A phenylalanine on a helix lay at the heart of this site on the antibiotic biosynthesis monooxygenase of Actinoplanes brasiliensis. Around it were nonpolar side chains and several acidic ones, and the binder was an antibody Fv.

Target: MIRSVLPLQAAAGLGGELEAFYADQRILERARAFPGCRAAELLRSVDDSPATHLVIADWDSAADYRNWVDDPWRASLSEGLFALLDKNDDEPLVGGVFELVELPSQN

Starting Fv: VH: EVKLEESGGGLVQPGGSLKLSCAASGFDIYYFTMSWVRQTPDKRLELVAATKAKSDKTYYPDSVKGRFTISRDRAKNTLYLQMSSLKSEDTAMYYCTREELFLYRYYAYWGQGTLVTVSA VL: DIVMTQSQKFMSTSVGDRVTVTCKASQNIRNRLAWYQQKPGQSPKGLIYSADWRESGVPDRFIGSGSGTDFTLTISNVQSGDLAEYFCQQYNRSPLTFGAGTKLELK

This is the structural model for those sequences.
Amino acid sequence: MIRSVLPLQAAAGLGGELEAFYADQRILERARAFPGCRAAELLRSVDDSPATHLVIADWDSAADYRNWVDDPWRASLSEGLFALLDKNDDEPLVGGVFELVELPSQN
Amino acid sequence: EVKLEESGGGLVQPGGSLKLSCAASGFDIYYFTMSWVRQTPDKRLELVAATKAKSDKTYYPDSVKGRFTISRDRAKNTLYLQMSSLKSEDTAMYYCTREELFLYRYYAYWGQGTLVTVSA
Amino acid sequence: DIVMTQSQKFMSTSVGDRVTVTCKASQNIRNRLAWYQQKPGQSPKGLIYSADWRESGVPDRFIGSGSGTDFTLTISNVQSGDLAEYFCQQYNRSPLTFGAGTKLELK
Repeated sequence: MIRSVLPLQAAAGLGGELEAFYADQRILERARAFPGCRAAELLRSVDDSPATHLVIADWDSAADYRNWVDDPWRASLSEGLFALLDKNDDEPLVGGVFELVELPSQN
Repeated sequence: EVKLEESGGGLVQPGGSLKLSCAASGFDIYYFTMSWVRQTPDKRLELVAATKAKSDKTYYPDSVKGRFTISRDRAKNTLYLQMSSLKSEDTAMYYCTREELFLYRYYAYWGQGTLVTVSA
Repeated sequence: DIVMTQSQKFMSTSVGDRVTVTCKASQNIRNRLAWYQQKPGQSPKGLIYSADWRESGVPDRFIGSGSGTDFTLTISNVQSGDLAEYFCQQYNRSPLTFGAGTKLELK
């Protein structure tokens, strides 16, 4: 099980618009229906995090996630999404793709 | 569909000036980092100008700083490179590029290039 | 500036062979490395991003690997259409910088 983490910085005053964009485009619904996706969520920061929002999704494999990233429909969202972000290509927010670590129980 | 079409190259004397254009279609150039990359006759690639997404920030390497100016006209969806004080070492194929850095995926769209020859 | 070094300017190979193109960065660039293919008379074409992430439509026989400072592009089962020049490029830190290229030739 692979977990993708995408931090987003909404442009000042556009946090609500970013959330509406995700809803109007049904982005999470589309992701959840995509082959290999187990879950997808949009989170809003409740503190002074550098990211105003976080997109978290669970995948069967890293290849399934890469297929989603490369999907033509998902890729077509870039301009609309970037219009709502405080984007800094020199210092982008850092996310990643992570594997669940099963820690041994202590009994 | 993303397309980038360069024009404005040609033969120019040392010390001369040229203005290159890159007509973009399929996207609004304001939302992406746009760049000029040149390829010299020995096939070396060099970034010579960039304008950052959603900003007026620009970048130039020392080899062209003060001589080259990148700009965009959002209404025409066109990127420009104004070149002045041209030197023989500026002879190259000049490519317009659109960068997309998102989800740790970097992708660049390249135009076909326009040739600039600086020769006496 | 980060210097990208491709130590082999030319590499001779035969159809069906396996060849490995190397690229070294002067400092740690994590996985922020792209590979480009350029055929005569054409603009560079992206093959691989994030060191090992093949672009859509790129055959599986193109395999990128590495992280940090040492990177490779392996081409298995070389086809005549693979005879081109290959460039690496880093995008970890501005300015973007390129290797000098490796030309793949028939024996």

All structures and binding effects described here came from computation, not experiment. Numbering runs sequentially along each chain. Antibody residues are labelled VH or VL, and unlabelled residues, such as that phenylalanine, F82, belong to the target. Each design was compared with the baseline, the best design up to that point.

## Design 1: Two tyrosines

VH Y31W/Y104G was combined with VL E55L/L96Y. VH Y31 had rested on E79 and A83, while VH Y104 lay along V94, G95 and G96, hydrogen-bonding to the G95 backbone. Neither VL residue had a steady contact. The design was expected to be a much weaker binder. It had no reliable pose, so the contacts offered no explanation.

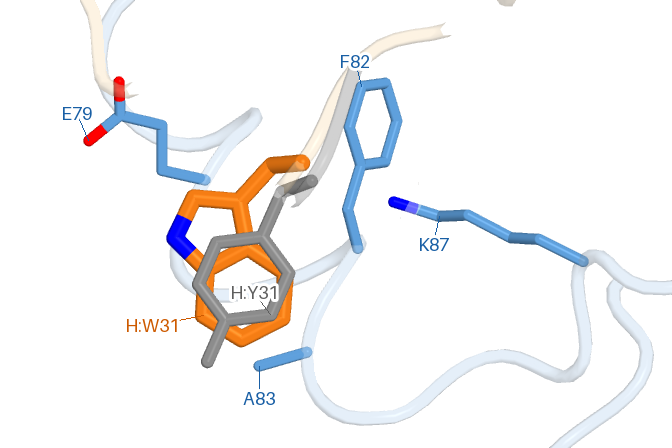
VH Y31W near E79, F82 and A83, with the old side chain gray, the new one orange and target residues blue. Only one of the repeated predictions is pictured each time, with dashes for its possible hydrogen bonds; a bond that most other predictions lack is treated as absent in the text.

## Design 2: Around F82

VH F32K/K54Y/E100L/F102E replaced four neighbors of F82. VH F32 also touched E79, VH K54 hydrogen-bonded to the backbone of F82, A83 and L85, VH E100 bonded to S78, and VH F102 nestled against L6, L8 and L81. The set was computed to be strongly unfavorable. Its placement was uncertain, but putting charges where two rings had met nonpolar surface was plausibly costly.

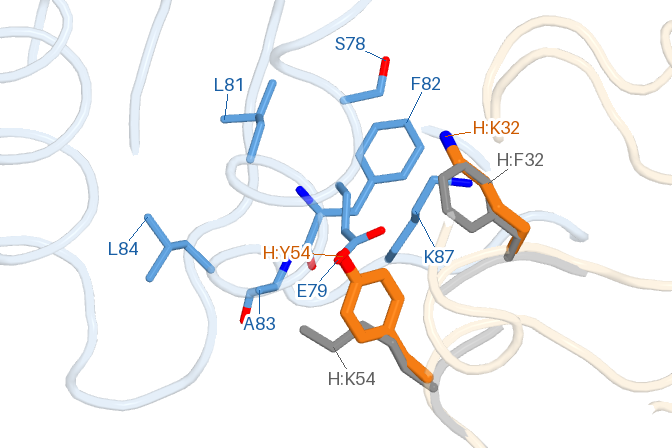
VH K54Y/F32K, overlaid on the baseline pose, near E79, F82 and A83.

## Design 3: Polar contacts

VH D28I/K52R accompanied VL D52S/S94L. VH D28 had a backbone hydrogen bond with E79, VH K52 and VL S94 both engaged D90, and VL D52 formed a salt bridge with R66. A far weaker binder was predicted, with no settled orientation. Serine could not supply the charge facing R66, which may have contributed.

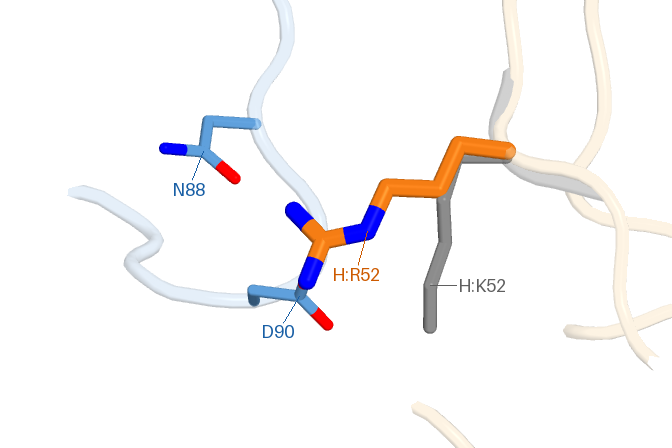
VH K52R, overlaid on the baseline pose, near N88 and D90.

## Design 4: Two carboxylates

VH E100W and VL D52G removed the acids that met S78 and R66, respectively. The pair was computed to be highly unfavorable. No dependable complex emerged, though neither a bulky indole nor glycine could be expected to do a carboxylate's job.

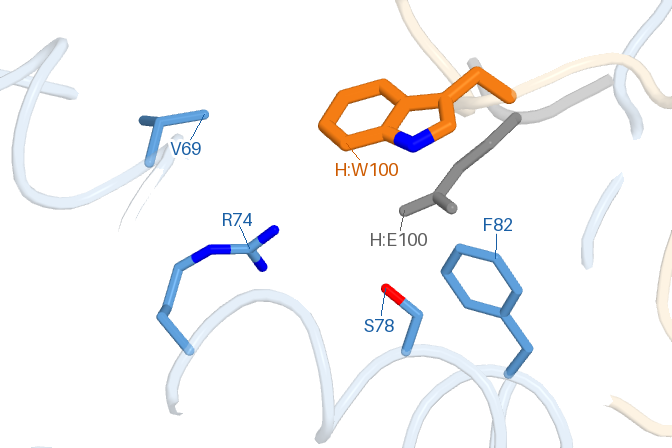
VH E100W, overlaid on the baseline pose, near R74, S78 and F82.

## Design 5: Across four loops

VH Y31Q/K52V/L103I came with VL D52P. The old residues had touched, in order, E79 and A83, D90, L6 and V69, and R66. Predicted binding fell sharply, and the pose was unresolved. Proline may have distorted the VL loop besides removing its charge.

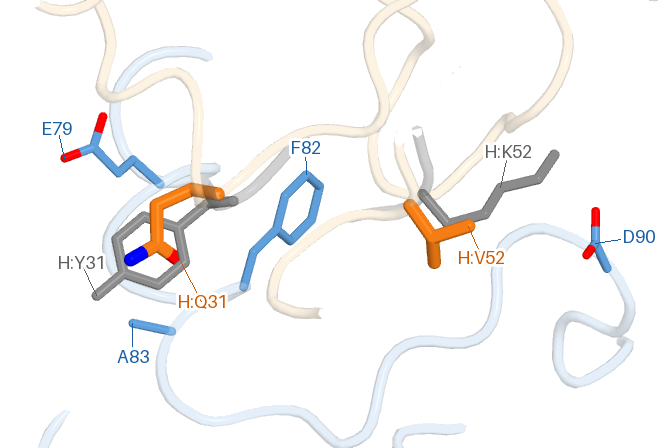
VH Y31Q/K52V, overlaid on the baseline pose, near E79, A83 and D90.

## Design 6: Facing the target loop

VH T33R/K54M replaced the threonine bonded to D89 and the lysine bonded to the backbone around A83. This design was expected to bind far more weakly. Without a trustworthy pose the cause remained open, but methionine's side chain cannot donate hydrogen bonds, and arginine may have been too long to replace threonine.

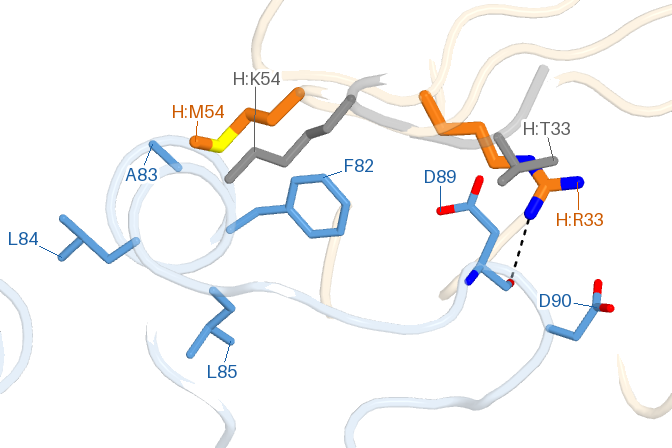
VH K54M/T33R near A83, L85, D89 and D90.

## Design 7: A hydroxyl and a guanidinium

VH F32Y/K54R/L101N was joined by VL S94V. VH F32 and VH K54 had flanked F82, VH L101 had only grazed K87, D89 and P92, and VL S94 had bonded to D90. Although two changes were conservative, the combination was computed to be very unfavorable. The Fv had no clear placement, and no single change could be blamed.

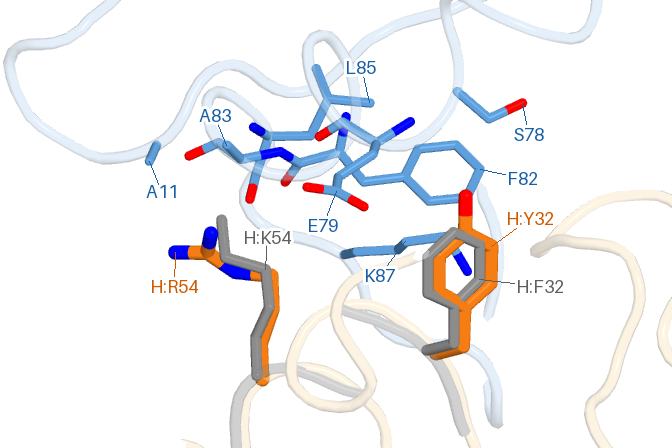
VH K54R/F32Y, overlaid on the baseline pose, near E79, F82 and L85.

## Design 8: Three rings and a threonine

VH Y31P/T33E/F102Y/Y104G altered contacts with the E79 helix, D89, the patch around L6 and L81, and the G95 stretch, respectively. The result was a much weaker predicted binder with no reliable pose. Glutamate may have repelled D89, and the added hydroxyl may have suited the leucine patch poorly.

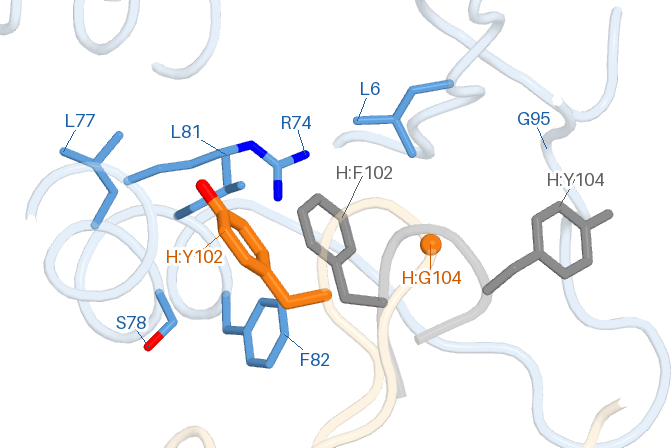
VH F102Y/Y104G near L6, L81, F82 and G95.

## Design 9: The second VL loop

VH F32I/A53Y was paired with VL D52E/W53E. VH F32 had lain against E79 and F82, and VH A53 had brushed D89. Beside the VL D52 salt bridge, VL W53 had covered R66 and V69 and hydrogen-bonded to D70. The changes were computed to be markedly unfavorable. New contacts could not be assigned, but trading an indole donor for an acid next to D70 probably invited repulsion.

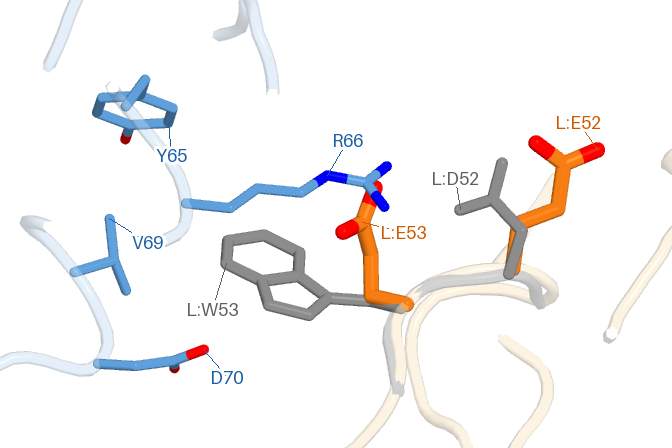
VL W53E/D52E, overlaid on the baseline pose, near R66, V69 and D70.

## Design 10: Smaller side chains

VH D28N/F32V/L103A/Y104L changed two residues beside E79, the leucine on L6 and V69, and the tyrosine along G95. A substantially weaker binder was expected. The orientation was uncertain, though valine and alanine may have left nonpolar surface uncovered.

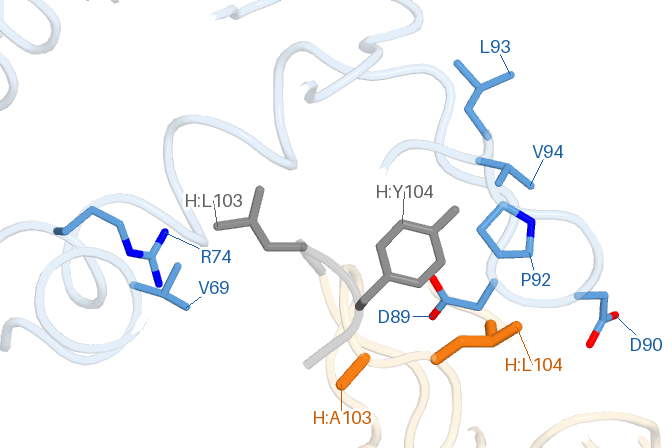
VH Y104L/L103A, overlaid on the baseline pose, near V69, R74 and V94.

## Design 11: An amide opposite S78

VH D28S/F32T/E100Q/L101I replaced three residues contacting the S78–F82 stretch and a leucine that scarcely reached the target. The computed effect was again strongly unfavorable, with no firm pose. Serine should have eased repulsion from E79, but any benefit was apparently outweighed, perhaps by losing the ring on F82.

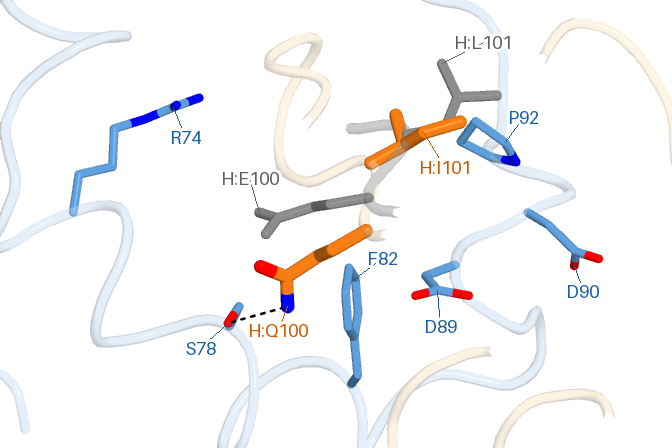
VH E100Q/L101I near S78, F82 and D89.

## Design 12: A loop and the framework

VH Y104D and VL Y49T replaced the tyrosine along V94–G96 and a framework tyrosine with no steady target contact. This design was expected to be a stronger binder and became the baseline. VH D104 only skimmed G95 and G96, VL T49 made no steady contact, and VL W53 gained packing against D70. These contacts did not readily explain the gain, and neither change was tested alone. The VH tyrosine was evidently dispensable in this combination.

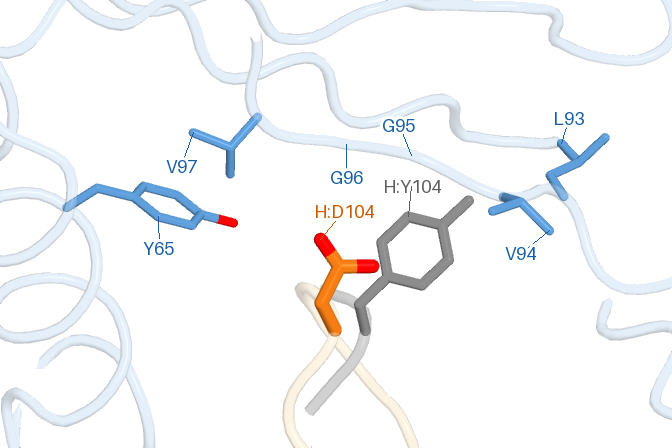
VH Y104D near Y65, V94, G95 and G96.

## Design 13: The first VH loop and an arginine

On the new baseline, VH D28E/Y31K/F32A/R105L changed three neighbors of E79 and the arginine that touched V69 and paired with D70. The set was computed to be heavily unfavorable. No credible pose resulted; losing both that salt bridge and the ring on F82 was a plausible cause.

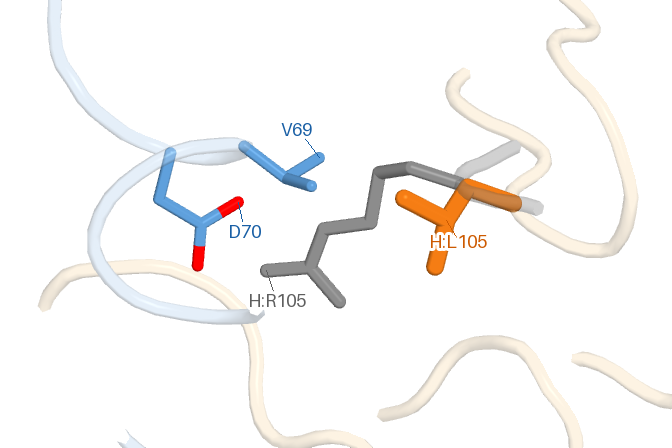
VH R105L, overlaid on the baseline pose, near V69 and D70.

## Design 14: Two aromatic positions

VH Y31T and VL W53Y replaced the ring on E79 and A83 and the indole spanning R66, V69 and D70. The Fv was expected to be a far weaker binder, and its placement was unreliable. Tyrosine may not have matched the indole's breadth or hydrogen-bond geometry, although the threonine could also have been responsible.

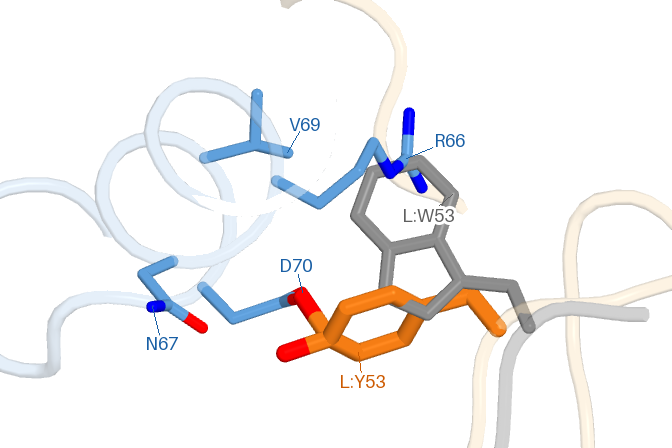
VL W53Y near R66, V69 and D70.

## Design 15: Three VH loops

VH Y31L/K52I/K54R/L103F replaced the tyrosine on E79 and A83, the lysine paired with D90, the lysine bonded to the F82, A83 and L85 backbone, and the leucine touching L6, V69 and R74. Together the changes were computed to be favorable, and all were kept.

VH L31 added F82 to its predecessor's contacts. VH F103 likewise added Y65, along with a hydrogen bond between its backbone and that of G95. VH R54 lay against L85 and K87 and bonded to the D86 backbone. Nearby, VH L101 reached V94, and VH D104 packed against and hydrogen-bonded to Y65. However, VH I52 only grazed D89, and VH T33 lost its bond to that residue. Broader packing probably outweighed the polar losses, but no single change could be credited. VH K54R had also appeared in design 7, with the opposite outcome.

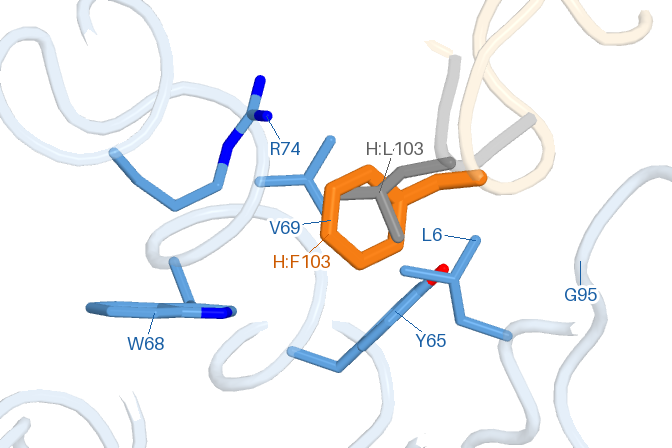
VH L103F near L6, Y65, V69, R74 and G95.

## What the predictions favored

Design 15 was the best overall, carrying VH Y31L/K52I/K54R/L103F/Y104D and VL Y49T. It had a confidently modelled interface and was expected to be a much stronger binder than the starting Fv.

Final Fv: VH: EVKLEESGGGLVQPGGSLKLSCAASGFDIYLFTMSWVRQTPDKRLELVAATIARSDKTYYPDSVKGRFTISRDRAKNTLYLQMSSLKSEDTAMYYCTREELFFDRYYAYWGQGTLVTVSA VL: DIVMTQSQKFMSTSVGDRVTVTCKASQNIRNRLAWYQQKPGQSPKGLITSADWRESGVPDRFIGSGSGTDFTLTISNVQSGDLAEYFCQQYNRSPLTFGAGTKLELK

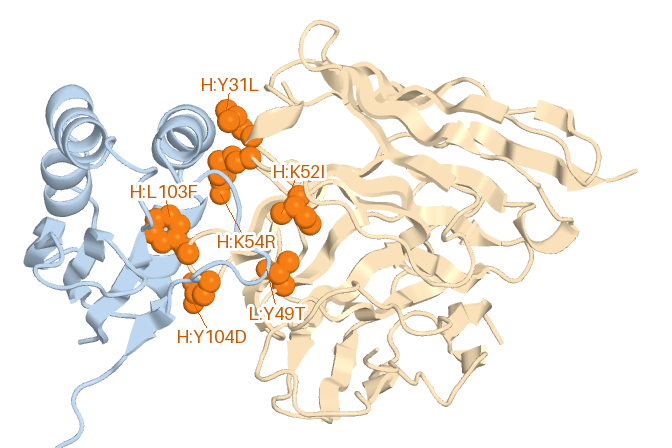
The final complex, with the target pale blue, the Fv pale orange and side chains that differ from the start as orange spheres.

The predictions favored a nonpolar center: VH L31 and VH F32 against F82, VH F102 among L6, L8, L81 and F82, and VH F103 against L6, Y65 and V69. Around it they favored matched polar partners. Acids at VH E100, VH D104 and VL D52 met S78, Y65 and R66. Basic side chains at VH R54, VH K57 and VH R105 met the D86 backbone, D90 and D70, while the broad indole of VL W53 covered V69 and bonded to D70.

The predictions argued against charged or small residues in the nonpolar center, and against removing the partners of R66, D70 and S78. Every design that altered VH F32, VH E100, VH F102, VL D52 or VL W53 was computed to be much weaker. Since changes always came in groups, these positions were best treated as ones to preserve, without proof that each was essential.